Changing an antibody Fv against the e9imm peptide

The target is the Streptomyces e9imm peptide, or possibly one domain of it: MMTRGTAVAMVQKIMDGGCADDAEADGLLEALDRGLACPSGYICDLIFWPEGREPTAAEVVEQALTYKHLALRGSGRPVSG

The starting design is an antibody Fv with these heavy and light variable domains: VH: EVKLLESGGGLVKPGGSLKLSCTASGISFNYAYTSWVRQIPEKRLEWVASIRTATSTYYPDSVAGRFTISRDNVRNILYLQMSSLRSEDTALYYCARGSALAYWGQGTLVTVSS VL: DIVMTQAAFSNPVTLGTSASISCRSTKSLDESDGNTFFYWYLQKPGQSPQLLIYQISTLFSGVPNRFSSSGSGTDFTLRISRVEAEDVGVYYCAQEYNSLWTFGGGTKLEIK

Co-folded model of the target and the binder:
């Protein structure tokens, strides 16, 4: 399970243009999707095609942690903040 | 405004090959989850390929080994290389962008016929 | 393999009344422990499909709130509370598991 702090740091690196190349950015985005249990491409959508105003890295991670899933019951995870 | 435009469709004989392109304006394909979905006229939609990264590509069994999805980040173009085409591959081919397939082009028609 | 089944036509409805469209999977979508994702799309006559709903029940941006969706297991329902003429078209459900997509066969909304 990816920690919230690690996820925020990864999102911030992408948003700041801190990746060495496209392959690094792709790799971080793929790891974020999997680590936050989101569909493929979801984190990219939140960072680059947000609804409304541009989010902070923390807001991207908070939104990802609230993604609803198909589960028998209690599908949402608690979010802090 | 986001617009996707497919091209490269046409008439091809069984066993032949064709390369489809999808260009985008108002949006980049870099880092994006992108897909190809086909539709036989007035019939069901069928997913045929998705790309996450250059090495993370996905296909249904019906096209695996015959179709290859790729993208050119410099030119901002998504591709579908089709080979060993069969009559059942006849369809309107859409490109779609996003984790939820939120943006679609208008489609390019591929006809596979003797 | 998961098959998504829809009736080809809805029950005909009068404009301004409600409609519902059912989608059934051959396998429970809940068994994947949250790695299965569910969507609804509308294809209006002569147009490309457009996203209506993701995350089972979340409306995509710009979709009127007279659309709603619910379901779990094998059974999913899209509801339109006050059908308008612009709602005419074919409605598709779709599921995605580990980047493998399956679409339903589509349900054409019929107006009396």
């Amino acid at each position: 399970m990816m920690t919230r702090g690690t996820a925020v740091a990864m999102v911030q690196k992408i948003m700041d243009g801190g990746c060495a190349d496209d392959a690094e950015a792709d790799g971080l985005l793929e790891a974020l999707d999997r680590g936050l249990a989101c569909p493929s491409g979801y984190i990219c959508d939140l960072i680059f095609w947000p609804e409304g105003r541009e989010p902070t890295a923390a807001e991207v991670v908070e939104q990802a942690l609230t993604y609803k899933h198909l589960a028998l019951r209690g599908s949402g995870r608690p979010v802090s903040g | 405004e986001v617009k996707l435009l497919e091209s490269g469709g046409g008439l091809v004989k069984p066993g032949g090959s064709l390369k489809l392109s999808c260009t985008a304006s108002g949006i980049s394909f870099n880092y994006a989850y992108t897909s190809w979905v086909r539709q036989i006229p007035e019939k069901r939609l069928e997913w045929v390929a998705s790309i996450r990264t250059a090495t993370s590509t996905y296909y249904p069994d019906s096209v695996a080994g015959r179709f290859t999805i790729s993208r050119d980040n410099v030119r901002n173009i998504l591709y579908l290389q089709m080979s060993s085409l069969r009559s059942e591959d006849t369809a309107l081919y859409y490109c779609a962008r996003g984790s939820a397939l939120a943006y679609w082009g208008q489609g390019t028609l591929v006809t596979v016929s003797s | 393999d998961i098959v998504m089944t829809q009736a080809a036509f809805s029950n005909p409805v009068t404009l301004g009344t409600s409609a519902s469209i059912s989608c059934r999977s051959t396998k429970s979508l809940d068994e994947s422990d949250g790695n299965t994702f569910f969507y609804w799309y509308l294809q209006k006559p002569g147009q490309s499909p457009q996203l209506l709903i993701y995350q089972i029940s979340t409306l995509f941006s710009g979709v009127p709130n007279r659309f709603s969706s619910s379901g779990s297991g094998t059974d999913f329902t899209l509801r339109i509370s006050r059908v308008e003429a612009e709602d005419v078209g074919v409605y598709y459900c779709a599921q995605e598991y580990n980047s493998l997509w399956t679409f339903g066969g589509g349900t054409k909304l019929e107006i009396k």

Heavy-chain residues carry the prefix H:, light-chain residues carry L:, and target residues have no prefix. Numbering is sequential along each chain. All structures and changes in binding described here are predictions, and none has been measured.

The site is largely helical. At the start, heavy-chain CDR-H1 and CDR-H2 face an acidic stretch comprising D22, D26, E30 and D33, while CDR-H3 reaches D45 and W49. Both chains meet the loop from C38 to G41, and the light chain also covers Y67 to L72. Each step is compared with the working design, the best one so far.

Step 1. H:G98N adds a side chain in CDR-H3, where glycine only grazes D45. The predicted effect is positive, and the change enters the working design. Asparagine forms a hydrogen bond with D45, and an amide donor is a natural partner for a carboxylate. The pose also shifts: H:S28 and H:N30 gain contact with W49, and H:R52 with D26, while H:Y31 leaves D22 and A25. The benefit may therefore come from both the new bond and the rearrangement.

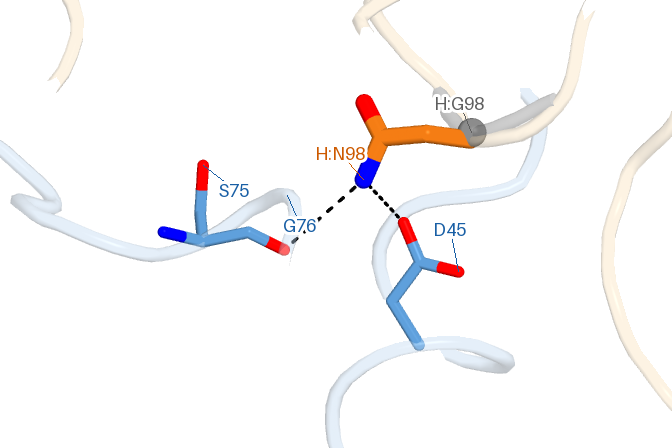
H:G98N near D45, S75 and G76, with the old residue in gray, the new side chain in orange and the target's residues in blue. Only one of the repeated predictions is pictured each time, with dashes for its possible hydrogen bonds; some don't hold up in repeat predictions, and the text doesn't count them.

Step 2. H:R52Q and H:T53R alter neighbors in CDR-H2. The arginine lies against D26 and E30 and forms a salt bridge with D33, though it is close to the like charge of R34. The threonine is hydrogen-bonded to D26. The pair is predicted to weaken binding greatly and is dropped. The variant cannot be placed reliably on the target. Glutamine may cover this surface poorly, or arginine may be too long for position 53, but the two effects cannot be separated.

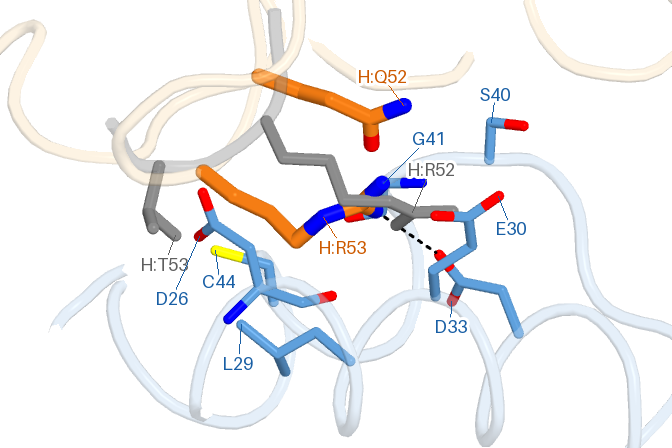
H:R52Q and H:T53R with D26, L29, E30, D33 and S40.

Step 3. H:Y58D and H:S99D introduce aspartates into CDR-H2 and CDR-H3. The tyrosine rests on E30 and shares a hydrogen bond with it, while the serine touches G41 and Y42 and bonds to D45. Predicted affinity is much lower, so neither is kept. No dependable pose emerges. Each change puts a negative charge beside a target carboxylate, making repulsion a likely cause at either position or both.

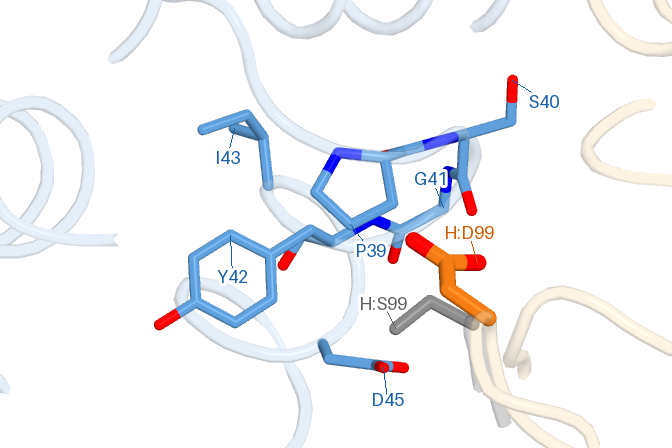
H:S99D beside the target segment P39 to I43 and D45.

Step 4. H:S56D changes a CDR-H2 serine that lies against D26 and makes a backbone hydrogen bond to it. It comes with L:F60W, in CDR-L2, where phenylalanine has no lasting target contact. The combination is predicted to be strongly deleterious and is set aside. The binding mode becomes uncertain. An aspartate next to D26 is the more obvious suspect, although the tryptophan cannot be cleared.

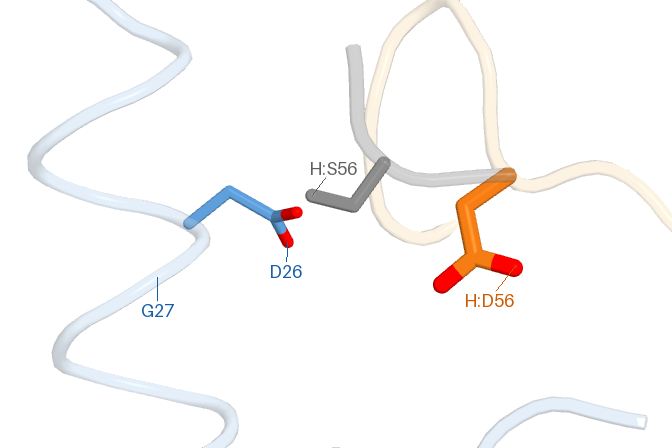
H:S56D with D26 and G27.

Step 5. H:Y33W enlarges the CDR-H1 ring that sits against S40 and G41. The predicted effect is sharply negative, and tyrosine stays. The variant has no well-defined placement. A ring lying against such small residues is probably close to the target backbone, which may leave little room for the wider indole.

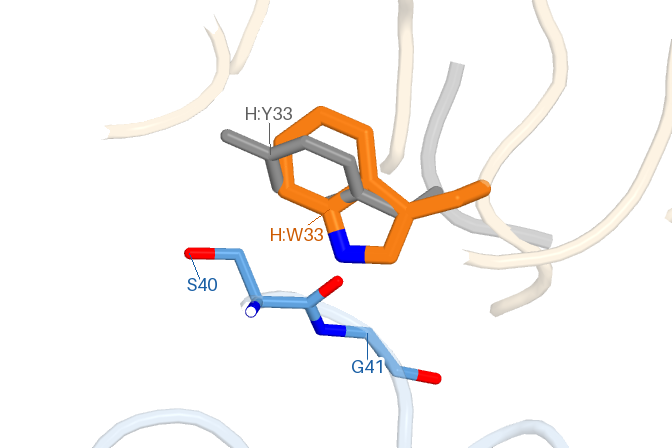
H:Y33W next to S40 and G41.

Step 6. H:N98L replaces the amide that bonds to D45 with a hydrocarbon of similar size. Predicted affinity falls steeply, so asparagine is retained. Leucine makes no persistent target contact, and the pose shifts. H:Y31 returns to D22 and A25, while the hydrogen bonds from H:N30 to W49 and from H:T53 to D26 disappear. A bulky nonpolar group seems ill suited to the space beside D45.

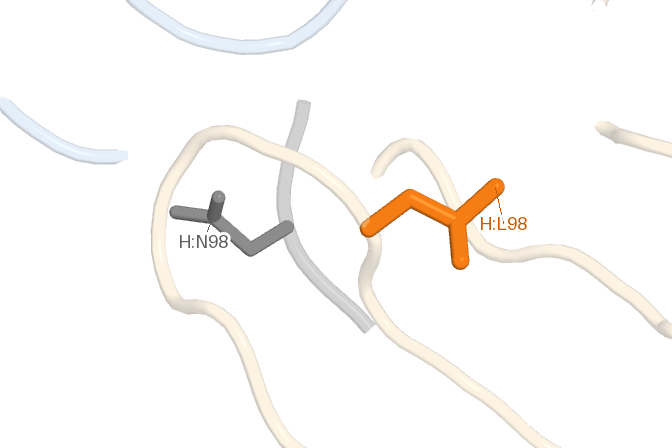
H:N98L, with no target residue near enough to be drawn.

Step 7. H:N30W changes a CDR-H1 asparagine linked to W49 by a backbone hydrogen bond. It is predicted to weaken binding severely and is discarded. No trustworthy pose is found. The old contact does not explain so large an effect, though the bulk of tryptophan might disturb the loop.

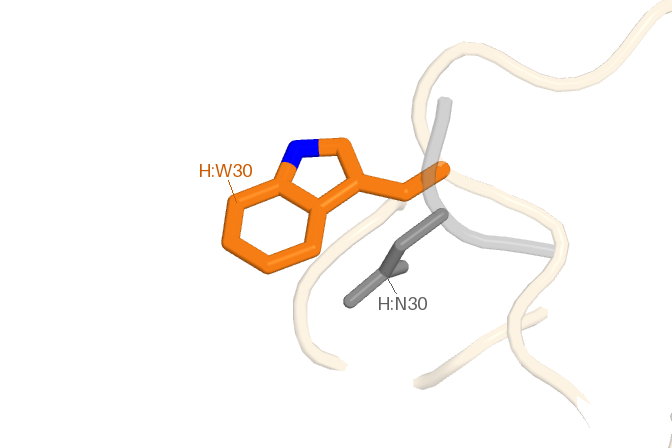
H:N30W, shown without target residues because none is close enough.

Step 8. H:T53I substitutes for the CDR-H2 threonine that bonds to D26 through both side chain and backbone. The change is predicted to be beneficial and is carried forward. Isoleucine keeps the backbone bond and nestles against D22 and L29. It is branched like threonine, and its added hydrophobic contact with L29 plausibly outweighs the lost hydroxyl. Even an acidic helix can offer a useful nonpolar patch.

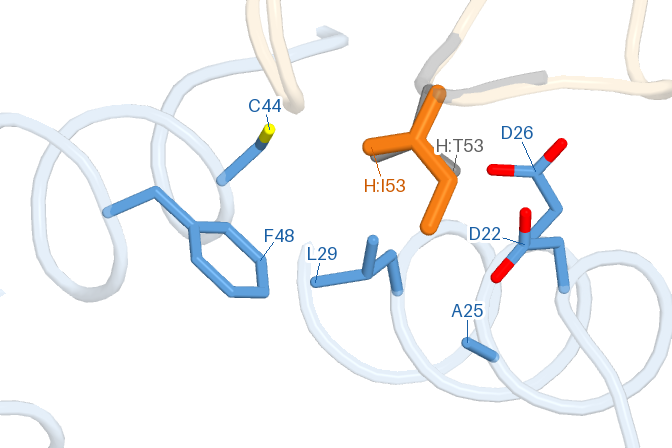
H:T53I among D22, A25, D26, L29, C44 and F48.

Step 9. L:G34A adds a methyl group in CDR-L1, where glycine just brushes A37 and K68. This is predicted to be about neutral, and the working design keeps glycine. Alanine finds no stable contact. The pose shifts and H:R52 is no longer close to R34, but no net benefit is apparent.

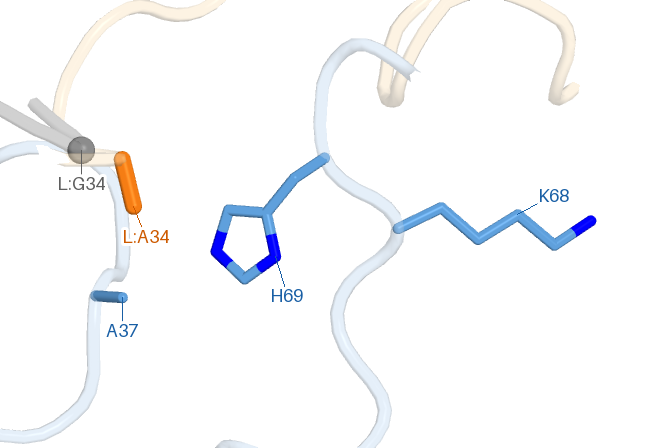
L:G34A near A37, K68 and H69.

Step 10. H:N30I and H:R52Y replace the asparagine with the backbone bond to W49 and the arginine that bridges to D33 and touches D26 and E30. Predicted affinity is higher, and both join the working design. Isoleucine has no regular target contact. Tyrosine spreads across D26, L29, E30 and S40 and forms a hydrogen bond with D33. A neutral ring may suit this spot because it covers L29 and still satisfies D33 without bringing positive charge toward R34. Since the changes come together, neither can take sole credit.

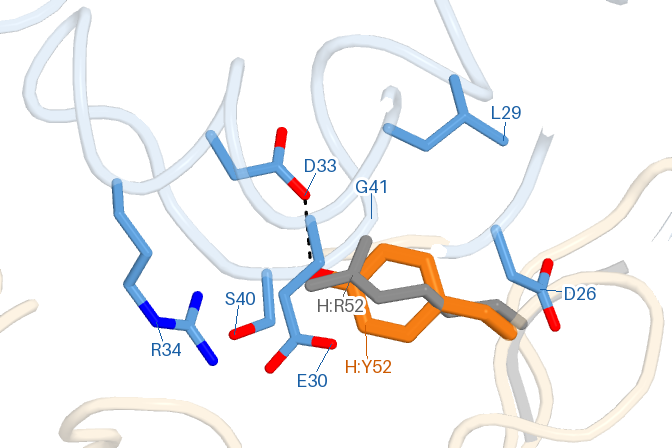
H:R52Y with D26, L29, E30, D33, R34 and S40.

Step 11. L:F37E changes the CDR-L1 phenylalanine nestled among A37, C38, P39, Y67 and K68. The predicted effect is strongly negative, and phenylalanine remains. The model cannot settle on a pose. Glutamate probably cannot replace a ring in this mostly nonpolar patch, where burying a charge would be costly even with K68 nearby.

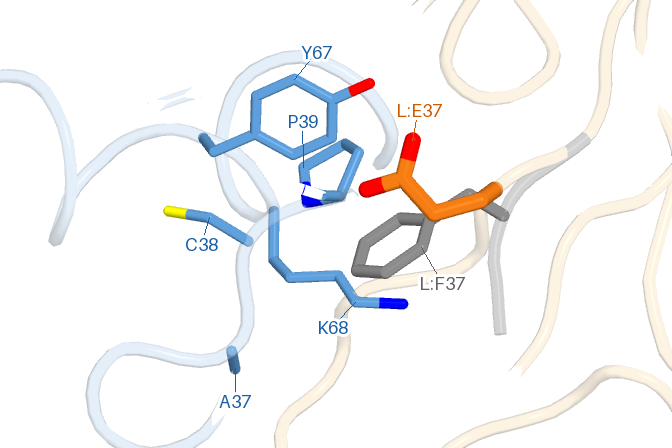
L:F37E among A37, C38, P39, Y67 and K68.

Step 12. H:S56N and H:Y58Q place amides in CDR-H2, where serine contacts D26 and tyrosine both rests on and bonds to E30. Together they are predicted to weaken binding substantially, and both are dropped. Asparagine preserves the D26 contacts and adds a hydrogen bond to E30, but glutamine scarcely reaches E30. Elsewhere, H:Y52 gains G41, L:Q55 gains L70, and L:N98 loses its packing against R34. Removal of the ring at H:58 is a plausible cause, though it is not tested alone.

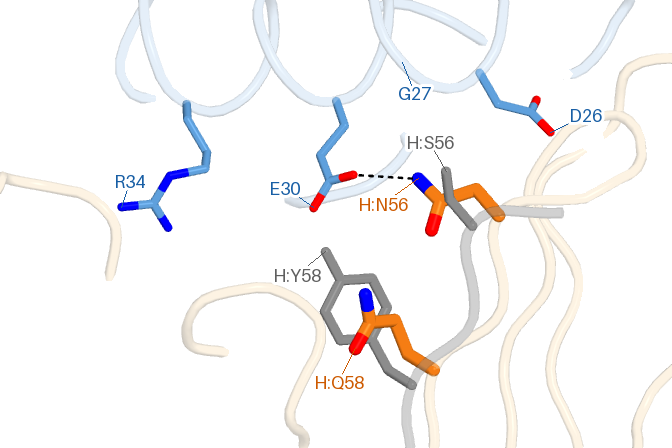
H:S56N and H:Y58Q with D26, G27, E30 and R34.

Step 13. H:S99W replaces the serine that touches G41 and Y42 and bonds to D45. Alongside it, L:N98D changes a CDR-L3 asparagine that lies against R34 and is hydrogen-bonded to it. Predicted affinity is essentially unchanged, so the pair is not adopted. Tryptophan contacts P39, G41, Y42, D45 and Y67, and aspartate forms a salt bridge with R34. However, the hydrogen bonds to D45 are lost, as are the contacts of L:T36 and L:F37 with K68. Gains and losses may simply cancel.

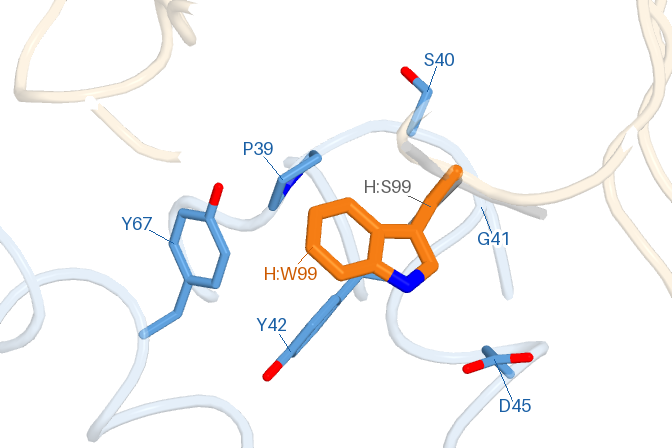
H:S99W among P39, S40, G41, Y42, D45 and Y67.

Step 14. H:Y33N shrinks the residue resting on S40 and G41, while L:T58I changes a CDR-L2 threonine in marginal contact with L70. The pair is predicted to be highly deleterious and is not kept. The variant's position on the target is unresolved. Taken with step 5, this suggests that tyrosine is a close fit at H:33, although the light-chain change may contribute.

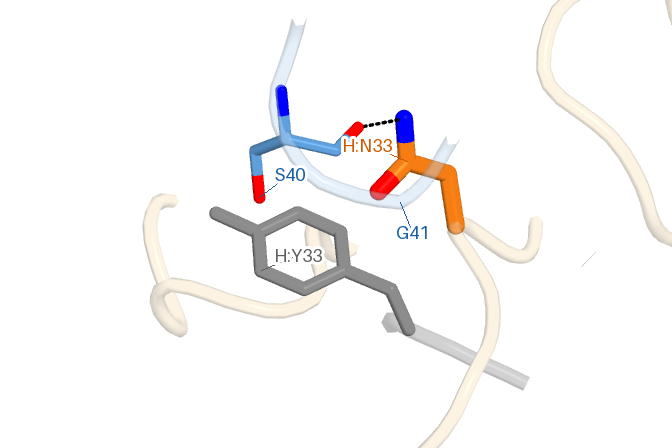
H:Y33N next to S40 and G41.

Step 15. H:I53T and H:N98G restore two starting residues. Isoleucine touches L29 and makes a backbone bond to D26, while asparagine by now only skims D45. Predicted affinity is lower, and the working design stands. Threonine regains its side-chain bond to D26 but lacks the L29 contact. Glycine stays marginal to D45, and H:S28 picks up W49. The result agrees with steps 1 and 8, without showing how much each reversal costs.

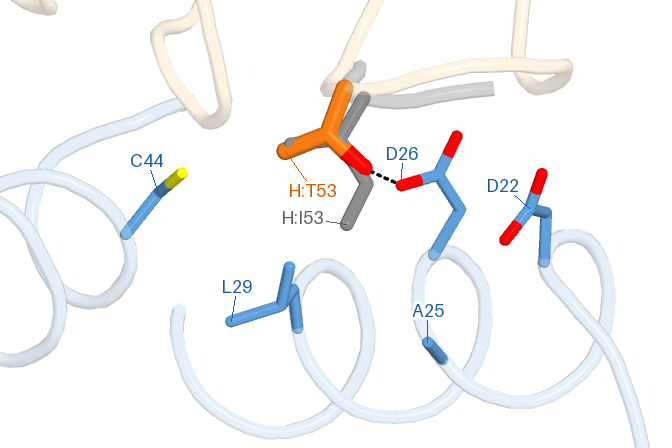
H:I53T with D22, A25, D26, L29 and C44.

The best design is the one from step 10, carrying H:N30I, H:R52Y, H:T53I and H:G98N. Its predicted affinity is far higher than that of the start, and its interface is modelled with confidence.

Its sequence is: VH: EVKLLESGGGLVKPGGSLKLSCTASGISFIYAYTSWVRQIPEKRLEWVASIYIATSTYYPDSVAGRFTISRDNVRNILYLQMSSLRSEDTALYYCARNSALAYWGQGTLVTVSS VL: DIVMTQAAFSNPVTLGTSASISCRSTKSLDESDGNTFFYWYLQKPGQSPQLLIYQISTLFSGVPNRFSSSGSGTDFTLRISRVEAEDVGVYYCAQEYNSLWTFGGGTKLEIK

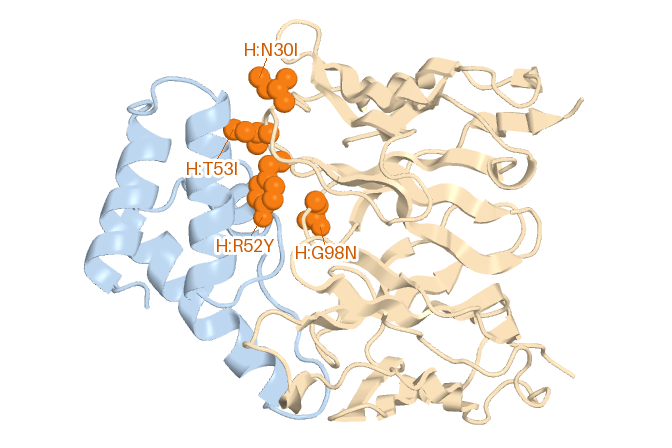
The whole final complex, with the target in pale blue, the binder in pale orange and the side chains that differ from the start as orange spheres.

Along the acidic helix, the predictions favor uncharged side chains that combine packing with hydrogen bonds. In the best design, H:I53 and H:Y52 cover L29, H:Y52 also bonds to D33, H:Y58 holds E30, and the backbone from H:53 to H:56 engages D26. The central loop appears to want closely fitted rings, with H:Y33 on S40 and G41 and L:F37 between P39 and Y67. Near D45, the small polar H:N98 and H:S99 serve well, although tryptophan at H:99 is tolerated when paired with L:N98D. The predictions argue against tryptophan at H:30 or H:33, leucine at H:98 and glutamate at L:37. On the evidence of paired changes, they also disfavor aspartates facing D26, E30 or D45, and the loss of the ring at H:58.